# Tuning a minibinder against molybdopterin-guanine dinucleotide biosynthesis protein B

The target was molybdopterin-guanine dinucleotide biosynthesis protein B from the Terrabacteria group, possibly a single domain of it. Its site comprised exposed strands with neighbouring loops and helices, against which an 88-residue minibinder laid strands and a helix of its own. All structures and binding effects described here were computed, and none was measured.

Target sequence: MIPVVCIVGESGVGKTTFLEKLIAELKRRGYRVGTIKHNVHGFQLDKPGKDSWRHARAGSDVVVISSPGKLALIERLERELTLDEVAARITGVDLILAEGYKRSDKPKIEVFRREGGNELLSTPDKLIALVTNQPLDLDVPQFDPNDAAGVASLLEAHFLHGSDGR

Starting binder: MPFRPGDFTLTAKAIDTDDAGREVQLVAVLRFDPDAELLESTFAISDGPPSALDGLGKDFAASSRDEAFDRMIDLAEEMFDVADALLQ

Computed backbone of the complex, before any changes:
């Protein structure tokens, strides 16, 4: 099973910027790194005329588009996929970094800024590292936002072992 | 089988024809309401920065099952173009 680690943090704390630095460092070390991003489109059920889809045409559960060097696939799902199931559909990677998923059961690296009275999003048992410019009184490894190399070393030690693992 | 509102997964893969085994893959999971409106999307990429995923599906708009399916085909092609650009 490919390791999945979630990068969490409040909006505006520099989460995405840090994640990109971390990915670049891991790739420099020779690792293949996948990423997962979840988007909420923000629409409520407040639009009239919603009944127009009720008699949608019958269709295939699967559509495949294939040519040399290209494959595209559309599949209907019977249920919502878990984070693990989404990650399992990505192949050829050593590690997956998921942006967000603060309520998942996966290990978390939290990017934190004390400015504005923010509280940590992660529970202590899921937090494996804190990235912050103002260290907290917590018993977890803490790294400066500029220290993507330190975080990469932590991930390497816990999940990657410096070679194709066992 | 009828198309019903629910979740779909899209997979797009670009494979380097000159370097067997080198590939970039994107996966999307899309959740729809009964009216074919896109509620949520999750994108994953096998080798690339999260910024490569920015804007995917931003123009997704559909008011029927047939239209939503056509837009999913369009999105799968867009995902392939991202994968192919990163493979180069």
């Amino acid at each position: 099973m490919i390791p999945v680690v979630c990068i969490v943090g409040e909006s505006g704390v520099g989460k995405t910027t840090f994640l990109e630095k971390l990915i670049a460092e891991l790739k420099r070390r020779g690792y293949r790194v996948g990423t997962i991003k979840h988007n909420v489109h923000g629409f409520q059920l407040d639009k009239p005329g919603k009944d127009s889809w009720r008699h949608a045409r019958a269709g295939s559960d699967v559509v495949v588009i294939s040519s040399p060097g290209k494959l595209a696939l559309i599949e209907r799902l019977e249920r919502e996929l878990t984070l693990d199931e989404v990650a399992a559909r990505i192949t050829g990677v050593d590690l997956i970094l998921a942006e967000g998923y603060k309520r998942s059961d996966k290990p978390k690296i939290e990017v934190f800024r004390r400015e504005g009275g923010n509280e940590l999003l992660s529970t202590p048992d899921k937090l494996i590292a804190l990235v912050t410019n103002q260290p907290l009184d917590l018993d977890v490894p803490q790294f400066d936002p500029n220290d993507a190399a330190g975080v990469a070393s932590l991930l390497e030690a816990h999940f990657l072992h410096g070679s194709d693992g066992r | 089988m009828p198309f019903r509102p629910g979740d779909f997964t899209l997979t797009a893969k670009a494979i380097d024809t000159d370097d067997a085994g080198r590939e970039v893959q994107l996966v999307a999971v899309l959740r729809f309401d009964p009216d074919a409106e896109l509620l949520e999307s999750t994108f994953a990429i096998s080798d690339g920065p999260p910024s490569a995923l920015d804007g995917l599906g931003k123009d997704f708009a559909a008011s029927s099952r047939d239209e939503a399916f056509d837009r999913m085909i369009d999105l799968a092609e867009e995902m392939f173009d991202v994968a192919d650009a990163l493979l180069q």

Every replacement was made in the binder, and each variant was compared with the running best, initially the starting design.

## 1. F32->L

The predicted binding outcome for F32->L was a large gain, and this variant became the running best. Neither side chain at this second-strand position touched the target steadily, so the effect was probably indirect. Elsewhere, hydrogen bonds formed from binder T9 to target R89, from the backbone of binder P34 to target W53, and between the backbones of binder L39 and target G42. Binder R4 also left the like-charged target R76, though binder Q25 lost its bond to target R89.

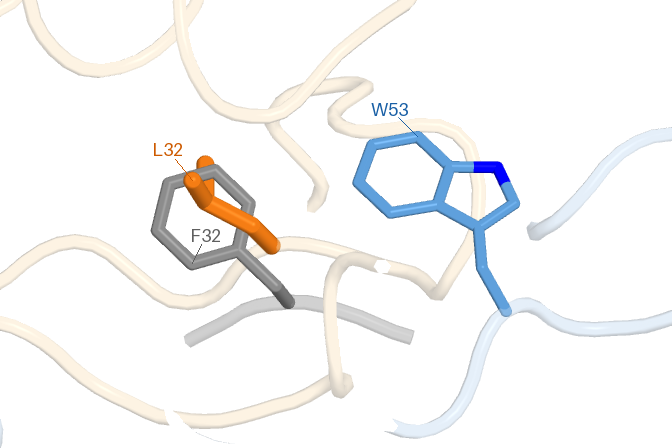
F32->L near target W53, with the old side chain gray, the new one orange and target residues blue, as in all close-ups. In every panel, a dashed line is a polar contact in that particular model; the text goes by what most predictions agree on, which may be fewer bonds.

## 2. L10->A + T11->S + E77->K

The model suggested that L10->A + T11->S + E77->K left affinity far lower, and it could not place the binder reliably. In the first strand, L10 had rested against target I74, and T11 had paired its backbone with target L73. Helix residue E77 had no steady contact in the running best. Alanine offers less hydrophobic surface and serine favors strands less than threonine, but no single replacement could be blamed.

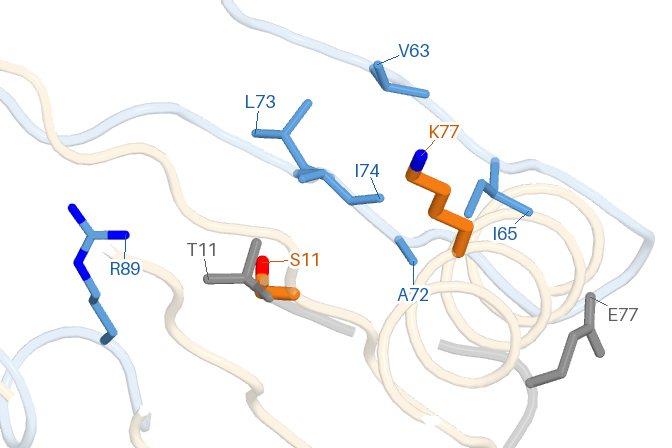
T11->S and E77->K, laid onto the earlier pose, with target V63, I65, A72, L73, I74 and R89.

## 3. D70->E

With D70->E, the binder was predicted to bind less readily. This helix position made no lasting target contact with either acid. Binder D33 gained a salt bridge to target K47, while binder A36 left target W53 and binder L39 lost its backbone bond to target G42. How one extra methylene caused this was unclear.

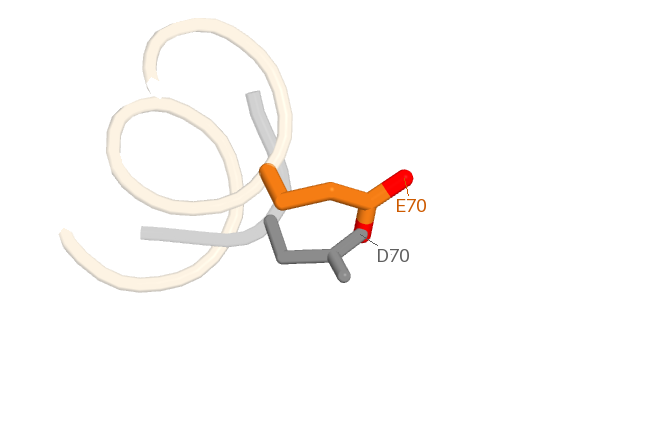
D70->E, with no target residue close enough to draw.

## 4. K13->E + E37->G + L39->K

Introduced into the running best, K13->E + E37->G + L39->K greatly loosened predicted binding and left no dependable pose. Strand residue K13 had paired with target L71, and loop residue E37 had formed a salt bridge with target K47. L39, in the third strand, had bonded to the backbone of target H41 and G42 and leaned on target Q44. The combination altered charge, flexibility and hydrophobicity together, so the causes could not be separated.

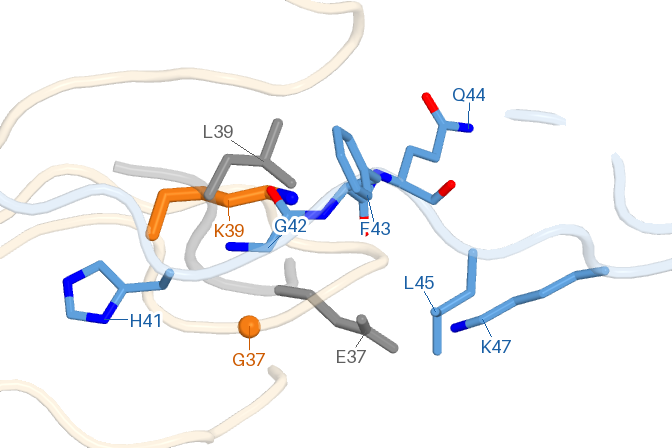
L39->K and E37->G, laid onto the earlier pose, with target H41 through L45 and K47.

## 5. R4->Q + D35->I + M72->W

For R4->Q + D35->I + M72->W, predicted affinity declined sharply, and the binder's placement became uncertain. Loop residue R4 had no steady partner, loop residue D35 had formed a salt bridge with target K47, and helix residue M72 had lain against target I74. Isoleucine could not preserve the charge pair, and tryptophan may have been too bulky, though neither was tested alone.

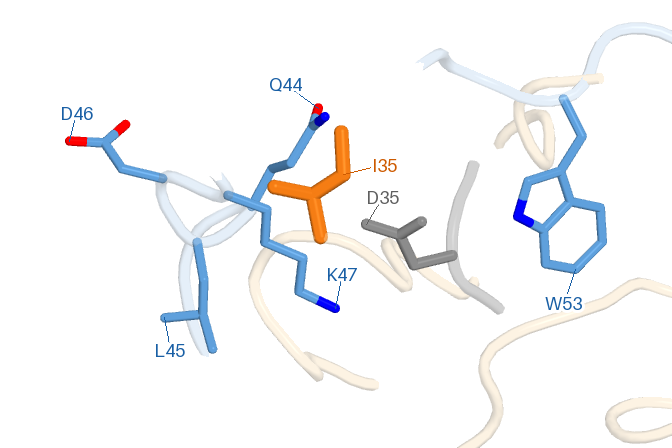
D35->I, laid onto the earlier pose, with target Q44 through K47 and W53.

## 6. I45->V

Against the running best, I45->V came out far worse in the prediction. Both residues paired the third strand with target T35 through the backbone. Binder R31 gained a salt bridge to target E80, while binder P34 lost its bond to target W53. These changes hardly explained so large a drop; the shorter valine may have supported the binder's own packing less well.

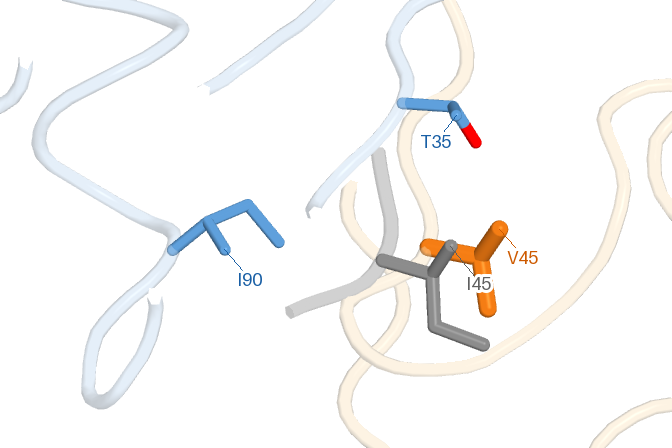
I45->V with target T35 and I90.

## 7. S46->G

The computed outcome for S46->G was a large loss, with no trustworthy pose. S46 had sat against target I90 in the loop just beyond the third strand. Glycine removed the side chain and added backbone freedom, which plausibly unsettled the end of that strand.

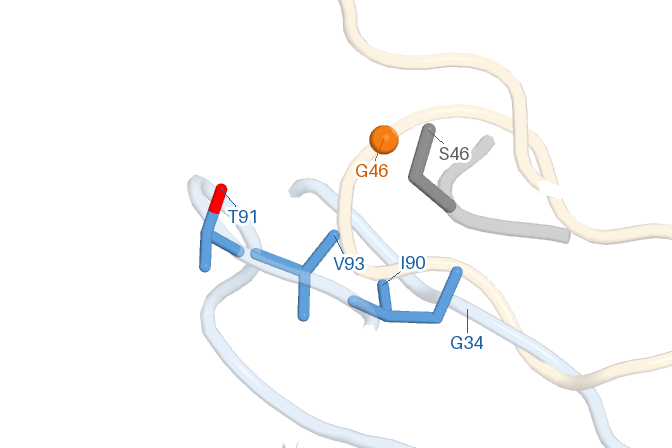
S46->G, laid onto the earlier pose, with target G34, I90, T91 and V93.

## 8. D7->F

The model indicated that D7->F left affinity much lower than before. Phenylalanine kept this loop residue's backbone bond and side contact with target L77, and also reached target R79 and E80. However, binder T9 lost contact with target E75 and binder P34 its bond to target W53. An aromatic ring may have suited these charged surroundings poorly despite touching more of them.

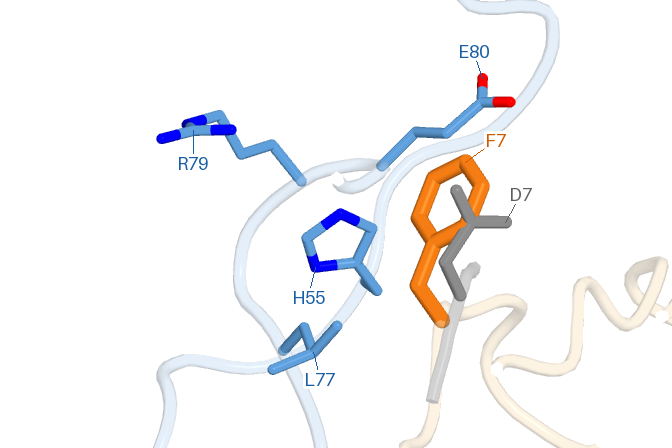
D7->F with target H55, L77, R79 and E80.

## 9. F3->Y + E40->H + F43->E

Carrying F3->Y + E40->H + F43->E, the binder was expected to bind far less readily and could not be positioned with confidence. Loop residue F3 had touched target W53. In the third strand, E40 had hydrogen-bonded to target H38 and touched V40, while F43 had paired with the backbone of target K37. Changing that strand's chemistry may have disturbed its pairing, but the individual effects remained unknown.

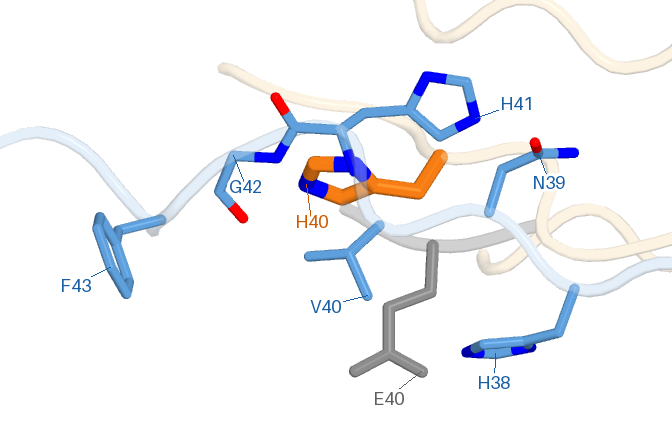
E40->H, laid onto the earlier pose, with target H38 through F43.

## 10. L39->F

Built into the running best, L39->F markedly weakened predicted binding. Phenylalanine kept the backbone bond to target H41 but lost the one to G42, and it lay against target F43 instead of Q44. Binder S41 also lost a hydrogen bond to target N39. The larger ring apparently changed how the strand met this target loop.

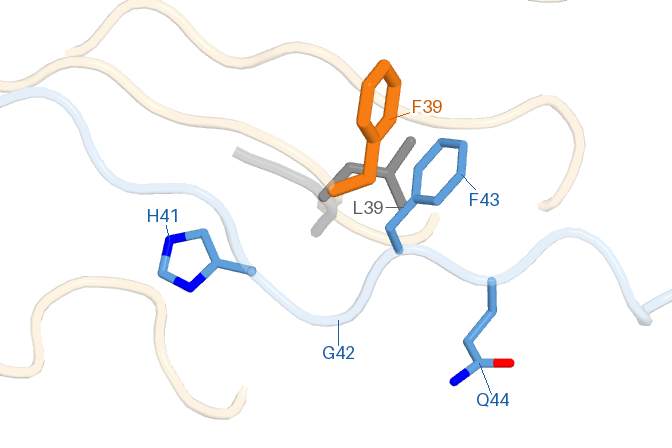
L39->F with target H41, G42, F43 and Q44.

## 11. L39->Q

For L39->Q, computed affinity fell steeply, and no reliable pose emerged. Glutamine is close to leucine in size but polar, and leucine's contacts with target H41, G42 and Q44 could no longer be confirmed. Together with the phenylalanine result, this suggested that the position needed both hydrophobicity and a leucine-like shape.

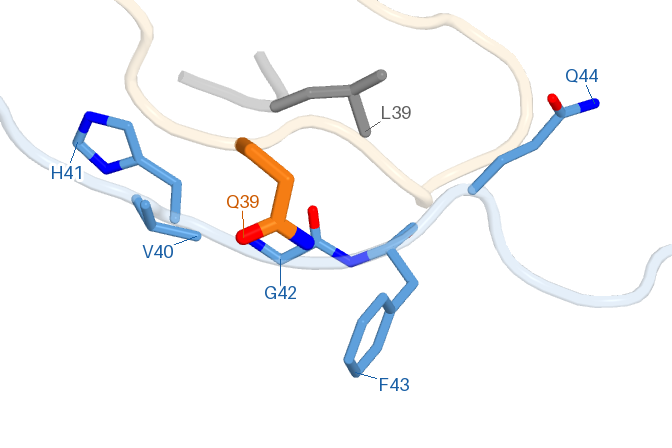
L39->Q, laid onto the earlier pose, with target V40 through Q44.

## 12. E23->F

Compared with the running best, E23->F was predicted to be far worse, leaving the binding pose unresolved. E23, in the second strand, had only grazed target T91. So faint a contact did not explain the outcome, although exchanging a charge for a large hydrophobic ring might have disturbed the binder itself.

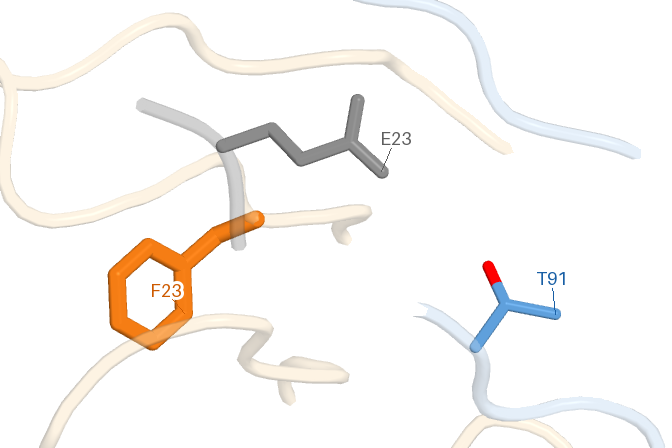
E23->F, laid onto the earlier pose, with target T91.

## 13. P34->K

The predicted binding outcome for P34->K was a loss. Proline's backbone had hydrogen-bonded to target W53, whereas lysine found no steady partner. Binder L39 also lost its bond to target G42 and binder S46 left target I90, despite a new salt bridge from binder R31 to target E80. Proline's rigidity may have held this loop in a useful shape.

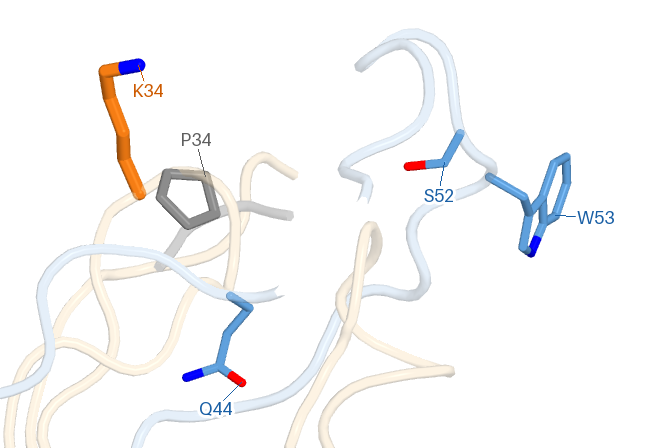
P34->K with target Q44, S52 and W53.

## 14. L38->Y

The model suggested that L38->Y lowered affinity greatly, and it found no convincing placement. L38 had nestled against target H41 from the loop just before the third strand. The longer, rigid tyrosine may not have fitted where strand pairing began.

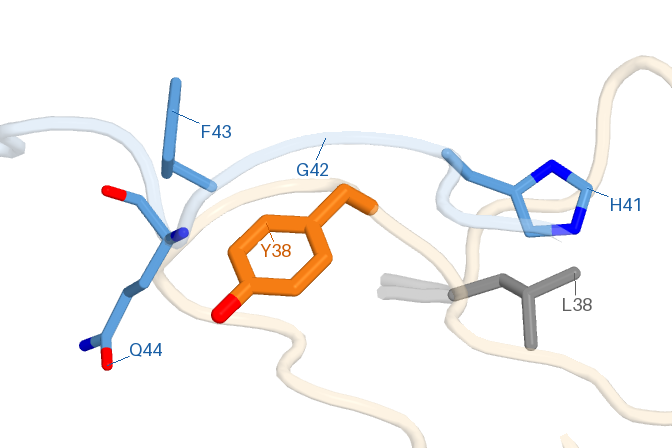
L38->Y, laid onto the earlier pose, with target H41, G42, F43 and Q44.

## 15. E37->K

With E37->K, the binder was predicted to bind more readily, and this variant became the running best. The loop residue gave up its salt bridge to target K47 and rested against target Q44 instead. The pose also shifted: binder T9 moved its backbone pairing from target E75 to L77, displacing binder D7, and bonded to the backbone of target R79. Binder F3 reached target E80. The benefit may have come from this new strand alignment more than from lysine's own contact.

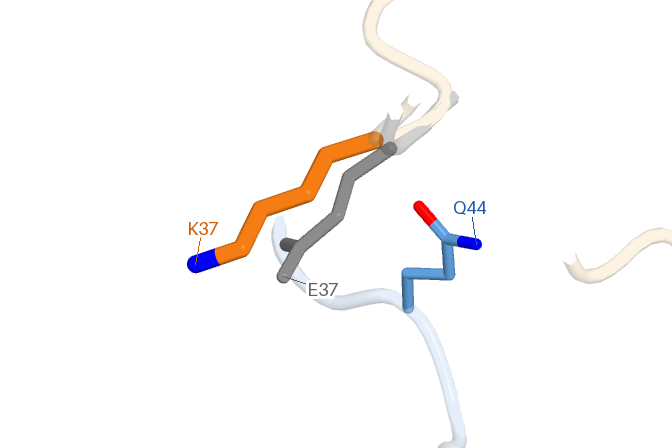
E37->K, with the old binder laid onto the new pose, beside target Q44.

## 16. D16->V + I45->L + A85->E

Engineered into the running best, D16->V + I45->L + A85->E tightened predicted binding, and all three were carried forward. In the first strand, V16 still touched target K70 but lacked aspartate's salt bridge. L45 kept the backbone bond to target T35, and helix position 85 had no steady contact before or after. Binder T42 lost a bond to target Y101, and binder I73 left target I74. The contacts did not explain the gain. Valine favors strands and leucine keeps the bulk that I45->V removed, but no replacement could be credited alone.

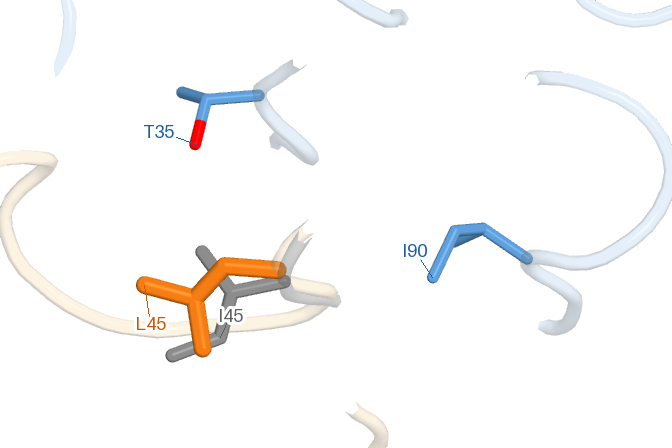
I45->L with target T35 and I90.

## 17. D7->E + A44->L + F69->E

For D7->E + A44->L + F69->E, predicted affinity declined. Loop position 7 only brushed target E78 with either acid. In the third strand, L44 kept alanine's contacts with target I36 and I90 and added V86 and A87, while binder V27 and S46 lost touch with target I90. On the helix, F69 had covered target D61 through V63 and I74 through R76, whereas glutamate made only a salt bridge to R76. Lost aromatic coverage and crowding around I90 were both plausible causes.

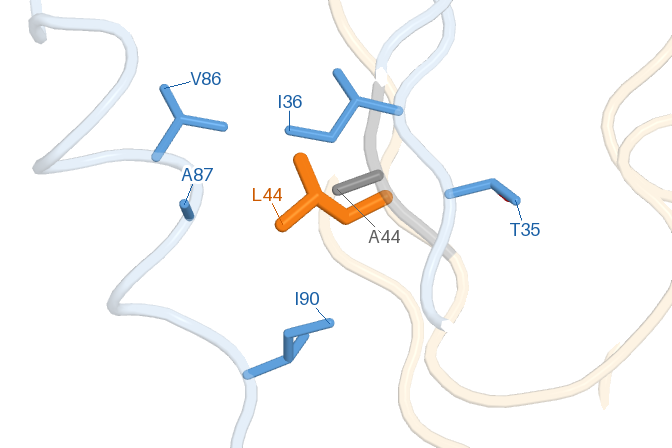
A44->L with target T35, I36, V86, A87 and I90.

## The overall best design

Variant 16 was best overall, carrying F32->L + E37->K + D16->V + I45->L + A85->E. It was predicted to bind far better than the starting design, with a confidently modelled interface.

Its sequence: MPFRPGDFTLTAKAIVTDDAGREVQLVAVLRLDPDAKLLESTFALSDGPPSALDGLGKDFAASSRDEAFDRMIDLAEEMFDVADELLQ

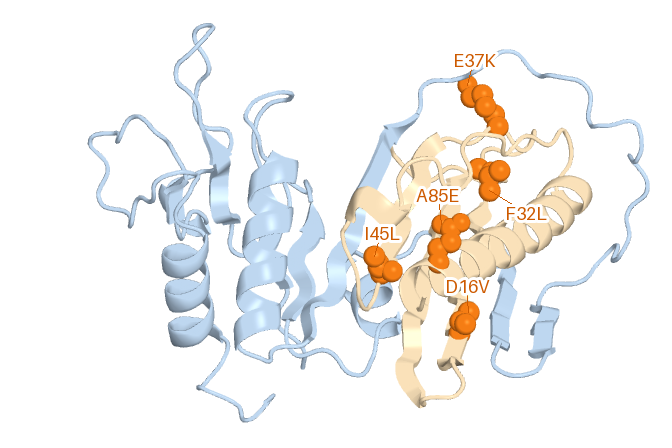
The whole final complex, with the target pale blue, the binder pale orange and side chains that differ from the start as orange spheres.

## What this target wants from a binder

The predictions favored backbone pairing along two stretches of the target. Binder T9, T11, K13, I15 and T17 paired with target L77, E75, L73, L71 and G69, a register shifted by two residues from the start. Binder L39, S41, F43 and L45 paired with target H41, N39, K37 and T35.

Around this framework, the models favored leucine at binder positions 32, 38 and 39, a side chain larger than valine at 45, and serine over glycine at 46. In the best design, small A44 and S46 joined V27 around target I90, while hydrophobic F69, M72 and F80 covered the surface around target V63, I74 and A72. Salt bridges joined binder R31, D47, D54, R65 and D84 to target E80, K27, K37, E78 and K70, respectively. At binder position 37, lysine was preferred to glutamate.

The predictions disfavored the aromatic replacements tried at binder positions 7, 23, 38 and 39, glutamine at 39, lysine at 34 and glutamate at 70. Extra contacts or a new salt bridge did not guarantee better predicted binding, and positions that made no steady target contact could still matter greatly.